Side-chain substitutions in a nanobody against an Acinetobacter Bro-N protein

This site on a Bro-N domain-containing protein from Acinetobacter mixes exposed valines and leucines with acidic side chains and open backbone groups. A binder has to cover the greasy parts while compensating any polar groups that lose their water.

Target sequence: MKISIFIFDGHDIRIALNDEGEPIFCLADVCSVLEIRNANPSRFNLVVDGVYVLLSATNGGTQELNFITEENLHRILLRSRKPKSRSFQDWAAKEALPAIRKIGGAA

Starting nanobody: QWQLVESGGGLVQAGGSLRLSCTASGFTVSDVLMGWYRQTAGNEREWVAFIRVSGRTTYADSVKGRFTISRDNAKNTVYLQMNSLKPEDTAVYYCAAYNFEALHMSWGQGTPVTVSS

The predicted pose of the binder on its target:
């Protein structure tokens, strides 16, 4: 799966397409922009089947990256009281998702 | 503690088949995202297949149509059926289990597979 980097409010947001062409979001990046310190799956009622684990090379070696489906992202946003939650959701729907789908279709 | 024990690796001729097994303890395989990865010397570990809690399976393009991941819940075991093996399938194969509450992958010790021409 190829990772694309998008920018929201000065934050890098890594987004990929899964094997069905559906967008998946880097959980660590979502948590960073929303200032969520602990994305406990039970706290947000996340669904395990909405998680994708990608291995990525870093300066410190290979890193496991957790990516989440749009459904799991909505579960986080539904329970988040953080100030950027609505603007992130609007940005994702209007900017990021159309762009990533065009890359997947045009690549 | 989560433990994964792979078996079934070995030497096989090109065009042949092998079935790898991964027996789990400390958790129930049907409740966990399970997968197989492989690694050749000098390269990064690469994804091969996943089986999700729902039972949905996904495969790397290089193995689609040749490999099948499955599970036997009564034996708490996940399998990788490898058919039409090629020399480029030669690798150490690792069973993986995703610890969802920790957001972290647990790995087995690996089982070597060699496909000779």
């Amino acid at each position: 799966m190829k990772i694309s980097i998008f920018i929201f409010d000065g934050h890098d947001i890594r987004i990929a397409l899964n094997d069905e062409g559906e967008p998946i979001f880097c959980l660590a990046d979502v948590c960073s922009v929303l200032e969520i310190r602990n994305a406990n799956p039970s706290r947000f009622n996340l669904v395990v089947d909405g998680v994708y684990v990608l291995l990525s090379a870093t300066n410190g070696g290979t890193q496991e990256l957790n990516f989440i489906t749009e459904e799991n992202l909505h579960r986080i946003l539904l329970r988040s009281r953080k100030p950027k939650s609505r603007s992130f959701q609007d940005w994702a729907a209007k900017e990021a998702l159309p762009a990533i789908r065009k890359i997947g279709g045009a690549a | 503690q989560w433990q994964l024990v792979e078996s079934g690796g070995g030497l096989v001729q090109a065009g042949g088949s092998l079935r790898l097994s991964c027996t789990a303890s400390g958790f129930t395989v049907s409740d966990v995202l399970m997968g197989w990865y492989r690694q050749t010397a000098g390269n990064e570990r690469e994804w091969v297949a996943f089986i999700r809690v729902s039972g949905r399976t996904t495969y790397a393009d290089s193995v689609k149509g040749r490999f099948t991941i499955s599970r036997d819940n009564a034996k708490n075991t996940v399998y990788l059926q490898m058919n039409s093996l090629k020399p480029e399938d030669t690798a150490v194969y690792y069973c993986a289990a995703y610890n969802f509450e920790a957001l972290h992958m647990s790995w087995g010790q690996g089982t070597p597979v060699t496909v000779s021409s």

Nothing here has been tested at the bench; the structures and all changes in binding are computed predictions. Numbering is sequential along each chain and follows no antibody scheme.

At the start, the nanobody's CDR2 faces target Asp19, Glu20 and Asp49, while CDR3 lies across target Pro41, Val48, Val51 and Val53. Each trial makes two substitutions in the incumbent, the best nanobody so far.

Trial 1 puts lysine in place of the nanobody's Val53 and methionine in place of Tyr98. The valine touches target Val48 and bonds through its backbone to Asp49; the tyrosine covers target Val51 and Val53 and hydrogen-bonds to Asn66. Predicted affinity decreases sharply, and no reliable pose emerges. Methionine cannot replace the tyrosine's hydroxyl, and lysine brings charge beside a nonpolar residue, so either could be responsible.

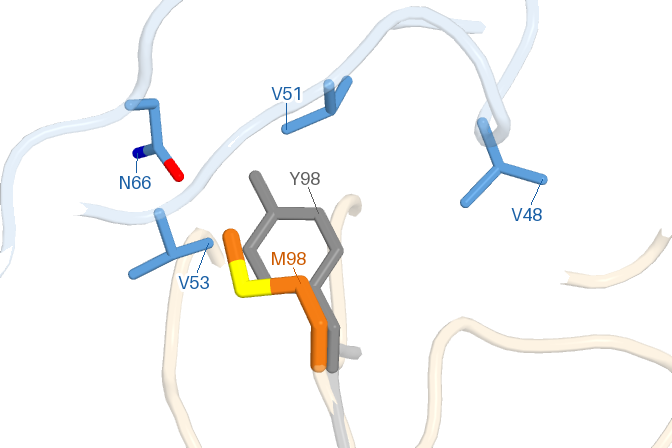
Methionine (orange) in place of Tyr98 (gray), overlaid on the earlier pose, with target Val51, Val53 and Asn66 in blue. In every panel, a dashed line is a polar contact in that particular model; the text counts only contacts that most of the models share.

Trial 2 has tyrosine in place of Leu33 and valine in place of Phe100. The leucine only grazes target Val48 and Val51, whereas the phenylalanine rests against target Pro41, Leu46, Val47, Val48 and Val51. The variant is superior by the score and becomes the incumbent. Tyr33 lies against target Val48 and Val51 and hydrogen-bonds to the backbone of Val51 and Val53, while Val100 keeps only target Leu46 and Val48. The new bonds plausibly outweigh the lost packing, though neither substitution is tested alone.

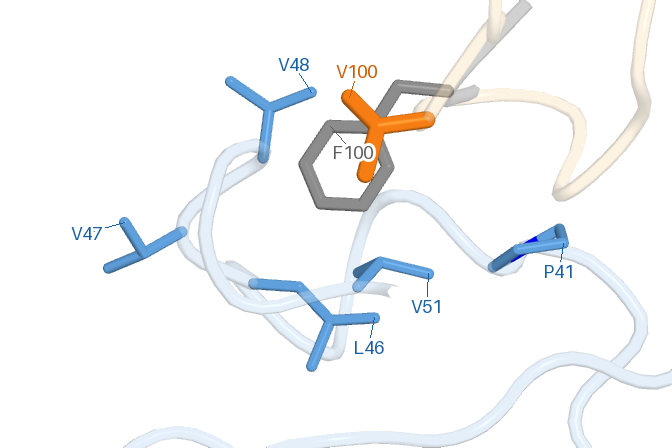
Valine in place of Phe100, with target Pro41, Leu46, Val47, Val48 and Val51.

Trial 3 uses isoleucine in place of Arg52 and lysine in place of Arg56. Arg52 hydrogen-bonds to the backbone of target Asp49 and Val51 and leans on Tyr52; Arg56 forms salt bridges with target Asp19 and Glu20. By the score this is far inferior, and its placement is uncertain. Lysine preserves the charge, so I suspect the isoleucine, whose side chain cannot donate hydrogen bonds.

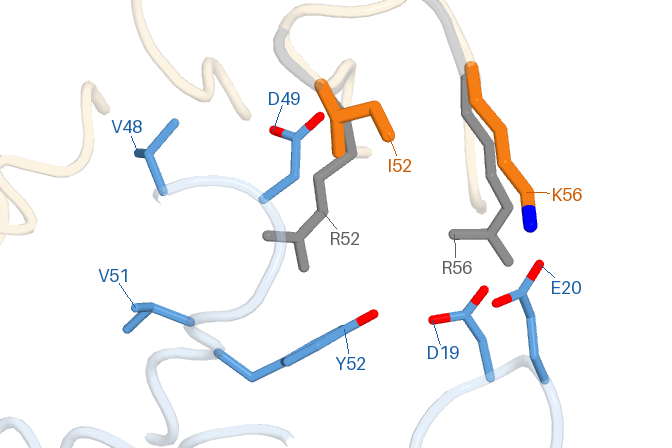
Isoleucine and lysine in place of Arg52 and Arg56, overlaid on the earlier pose near target Glu20, Asp49 and Val51.

Trial 4 puts leucine back in place of Tyr33, with proline in place of Tyr98. The first tyrosine bonds to the target backbone at Val51 and Val53, the second to target Asn66. There is a large decrease in predicted affinity, with no trustworthy pose. The starting design docks with Leu33, making proline the likelier cause: it removes the aromatic ring and may distort CDR3.

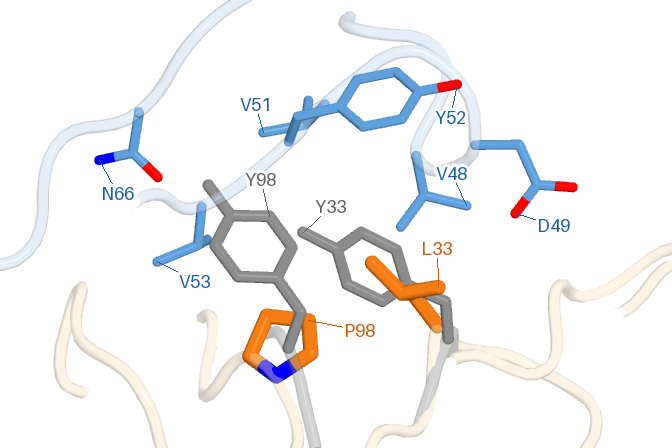
Leucine and proline in place of Tyr33 and Tyr98, overlaid on the earlier pose near target Val51, Val53 and Asn66.

Trial 5 introduces phenylalanine in place of Asp31, which just brushes target Val48, and histidine in place of Met105, which contacts target Val53 and bonds through its backbone to Glu64. The result is markedly inferior by the score. No dependable contacts are available to explain it, though a polar ring may suit the target valine less well than methionine does.

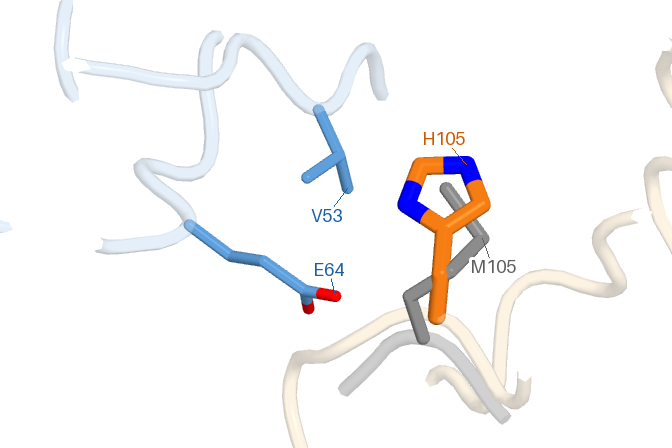
Histidine in place of Met105, beside target Val53 and Glu64.

Trial 6 restores phenylalanine in place of Val100 and adds leucine in place of Met105. The valine touches target Leu46 and Val48, the methionine target Val53 and Glu64. Predicted affinity increases, and both substitutions are carried forward. Phe100 regains target Pro41 and Val47, and Leu105 keeps the methionine's contacts, although the nanobody's Trp107 loses a hydrogen bond to target Glu64. Broader nonpolar coverage or leucine's lower flexibility could account for the gain.

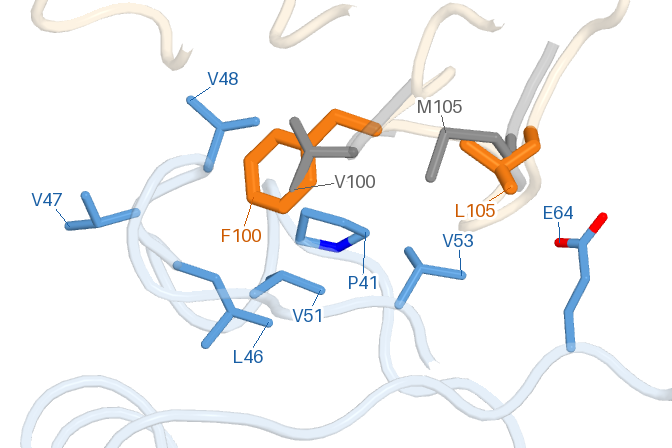
Phenylalanine and leucine in place of Val100 and Met105, with target Pro41, Val48, Val53 and Glu64.

Trial 7 has lysine in place of Arg52 and glycine in place of Ser54. The arginine bonds to the target backbone at Asp49 and Val51; the serine holds that aspartate through both backbone and hydroxyl. Predicted affinity is essentially unchanged, and the incumbent stays. Lys52 reproduces the arginine's contacts and Gly54 keeps the backbone bond. Elsewhere, Tyr33 loses target Val51 and the nanobody's Thr58 gains a bond to target Asp19. A different long, positive donor apparently serves at 52.

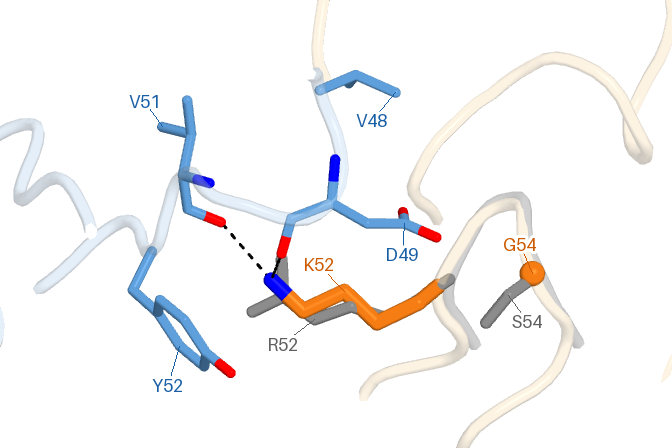
Lysine and glycine in place of Arg52 and Ser54, with target Asp49, Val51 and Tyr52.

Trial 8 combines tyrosine in place of Arg52 with proline in place of Tyr98. The old residues hydrogen-bond to the target backbone and to target Asn66, respectively. This variant is far inferior by the score and cannot be placed with confidence. Proline at 98 is again suspect, but a neutral tyrosine is also unlikely to reproduce the arginine's bonds.

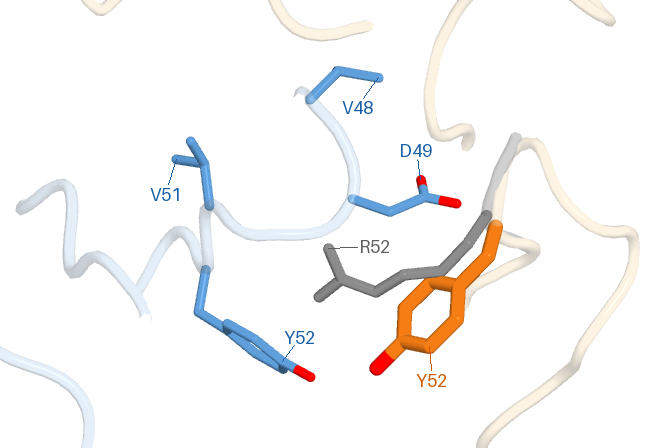
Tyrosine in place of Arg52, overlaid on the earlier pose near target Asp49, Val51 and Tyr52.

Trial 9 puts histidine in place of Thr58, which scarcely reaches target Asp19, and tyrosine in place of Leu103, which sits against target Pro41 and makes a backbone bond to Asn66. Predicted affinity decreases steeply, leaving the pose unresolved. A bulkier ring at 103 might push CDR3 away from that bond, though the histidine may contribute.

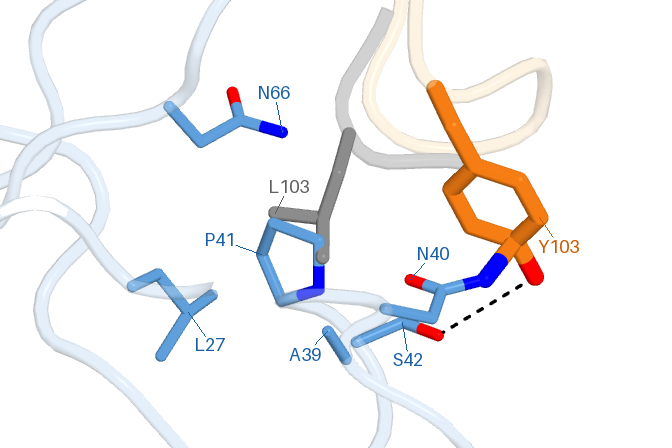
Tyrosine in place of Leu103, with target Leu27, Pro41 and Asn66.

Trial 10 uses tyrosine in place of Phe100 and phenylalanine in place of Leu105. Phe100 covers target Pro41 and Leu46 through Val48, and Leu105 meets target Val53 and Glu64. By the score the pair is greatly inferior, and no convincing complex forms. A hydroxyl may be costly to bury on that nonpolar patch, or the ring at 105 may be too large.

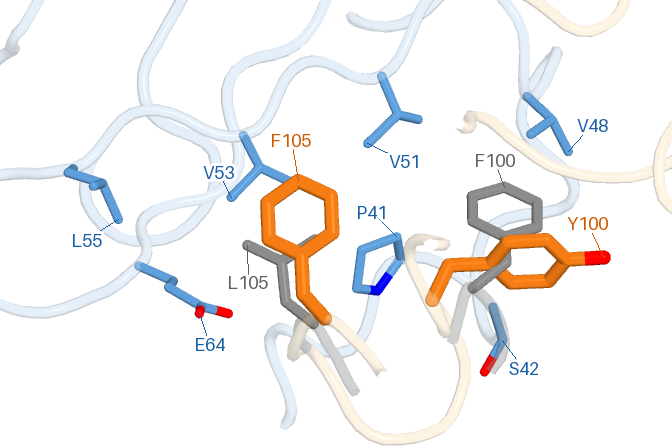
Tyrosine and phenylalanine in place of Phe100 and Leu105, with target Pro41, Val48, Val53 and Glu64.

Trial 11 also has tyrosine in place of Phe100, now with arginine in place of Leu105, so the same contacts are involved. Predicted affinity again decreases greatly, without a reliable pose. Any attraction between arginine and target Glu64 is evidently insufficient. The shared tyrosine could explain both trials, but so could the loss of leucine.

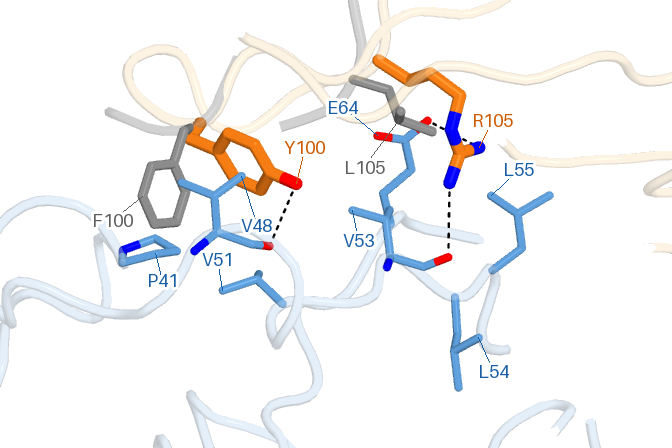
Tyrosine and arginine in place of Phe100 and Leu105, with target Pro41, Val48, Val53 and Glu64.

Trial 12 introduces proline in place of Arg52 and glutamine in place of Ser54, both hydrogen-bond partners of target Asp49. The variant is inferior by the score, by a wide margin, and its docking is uncertain. Proline has no donor to offer and may bend CDR2, while glutamine may be too long for the serine's space.

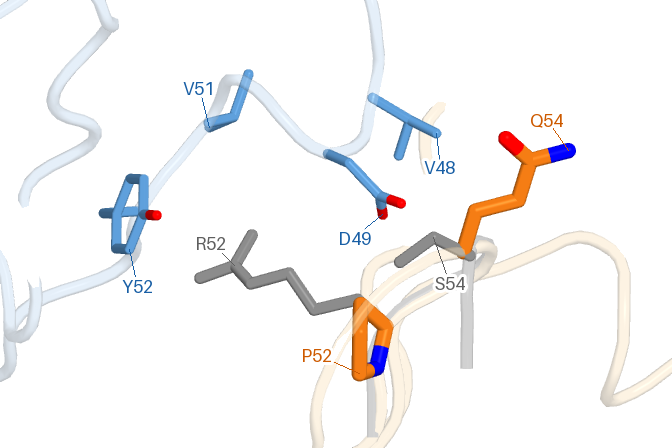
Proline and glutamine in place of Arg52 and Ser54, overlaid on the earlier pose near target Asp49 and Val51.

Trial 13 changes the same partners of target Asp49, with glycine in place of Arg52 and aspartate in place of Ser54. A large decrease in predicted affinity follows, with no credible pose. Removing a positive side chain and setting a carboxylate beside the target's own probably turns attraction into repulsion.

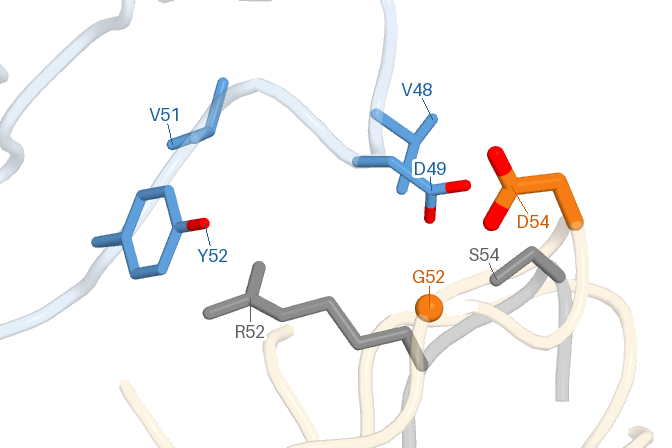
Glycine and aspartate in place of Arg52 and Ser54, with target Asp49, Val51 and Tyr52.

Trial 14 puts phenylalanine in place of Glu101, which lightly touches target Pro41, and asparagine in place of Leu105, which lies on target Val53 and Glu64. It proves far inferior by the score, and the interface is poorly defined. Asparagine is close to leucine in size but polar, so it may cover the valine badly; the phenylalanine's share is unknown.

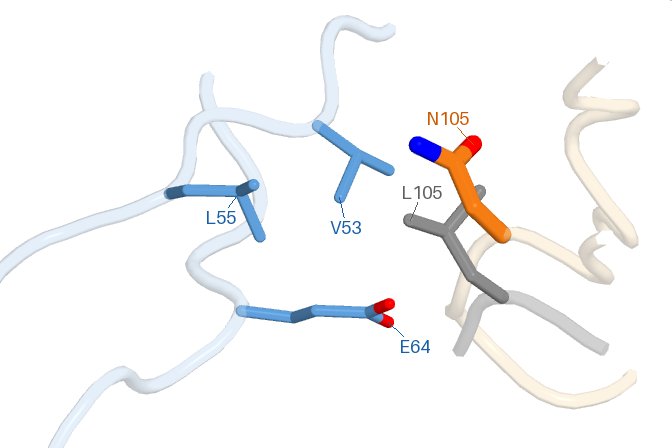
Asparagine in place of Leu105, with target Val53, Leu55 and Glu64.

Trial 15 has histidine in place of Leu103 and aspartate in place of Leu105. These leucines contact target Pro41 and Val53, respectively, and their backbones bond to target Asn66 and Glu64. Predicted affinity decreases heavily, and no pose is secure. Two greasy side chains become polar, and the aspartate probably repels target Glu64.

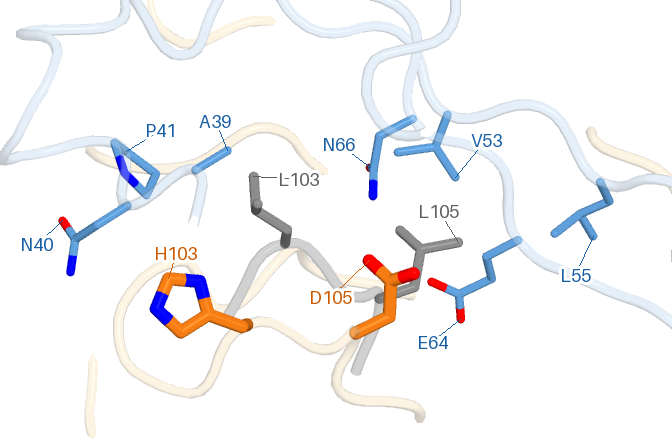
Histidine and aspartate in place of Leu103 and Leu105, overlaid on the earlier pose near target Pro41, Val53 and Glu64.

Trial 16 uses asparagine in place of Tyr33 and isoleucine in place of Phe100. The tyrosine touches target Val48 and bonds to the backbone of Val51 and Val53; the phenylalanine spans target Pro41 and Leu46 through Val48. This variant is superior by the score and takes over as incumbent. Asn33 hydrogen-bonds to the target backbone at Val48 and Val51, and Ile100 contacts target Pro41 and Val48. Arg52 gains a salt bridge to target Asp49, while the nanobody's Val53 loses its backbone bond there. With less packing overall, the gain may come from better-placed polar contacts.

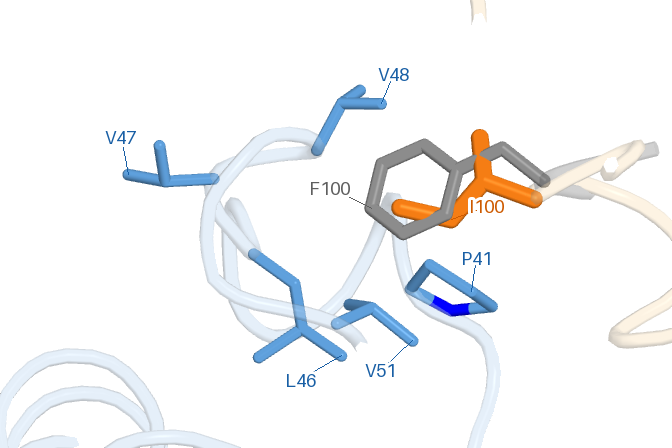
Isoleucine in place of Phe100, with target Pro41, Leu46, Val47 and Val48.

Trial 17 puts serine in place of Arg56 and proline in place of Leu103. The arginine pairs with target Asp19 and Glu20 and bonds to Tyr52; the leucine touches target Leu27 and Pro41 and makes a backbone bond to Asn66. Predicted affinity decreases sharply, with no dependable pose. Serine cannot form salt bridges, and proline may disrupt the backbone pairing, so both are plausible causes.

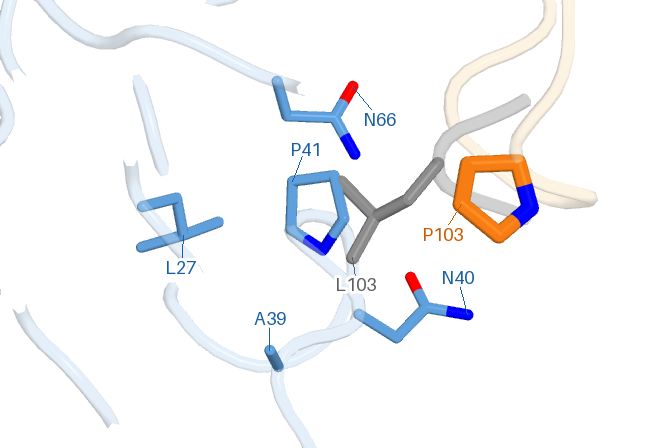
Proline in place of Leu103, with target Leu27, Pro41 and Asn66.

The best design overall comes from trial 16 and differs from the start by Asn33, Ile100 and Leu105. It is far superior to the start by the score, and its interface is predicted with confidence.

Final nanobody: QWQLVESGGGLVQAGGSLRLSCTASGFTVSDVNMGWYRQTAGNEREWVAFIRVSGRTTYADSVKGRFTISRDNAKNTVYLQMNSLKPEDTAVYYCAAYNIEALHLSWGQGTPVTVSS

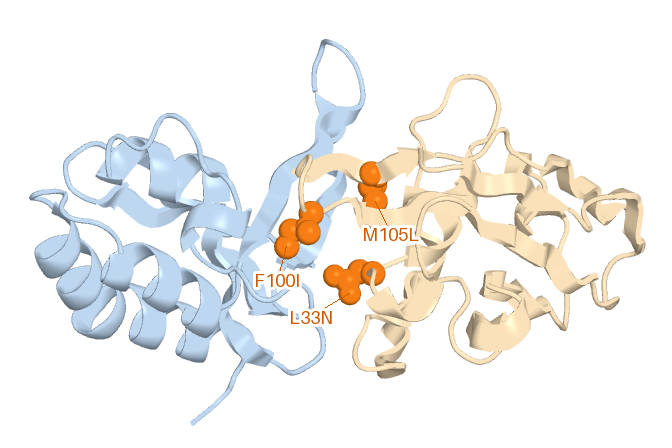
The final complex, with the target pale blue, the nanobody pale orange and side chains that differ from the start as orange spheres.

The predictions favor a binder that hydrogen-bonds to the target backbone around Val48, Asp49 and Val51. That means a side chain able to form such bonds at nanobody position 33, asparagine or tyrosine, and a long positive one at 52, arginine or lysine. Alongside these go a small residue at 54 and Arg56 facing target Asp19 and Glu20.

In CDR3 they favor Tyr98 over target Val51 and Val53, bonding to Asn66, and a hydrocarbon side chain at 100, where valine, phenylalanine and isoleucine all appear in improved designs. Leucine at 103 and leucine or methionine at 105 supply packing while their backbones bond to target Asn66 and Glu64.

They disfavor proline at 52, 98 or 103, loss of positive charge in CDR2, carboxylates beside target Asp49 or Glu64, tyrosine at 100, and polar or aromatic residues at 103 and 105. Because every substitution comes with a partner, each of these preferences remains an inference from pairs.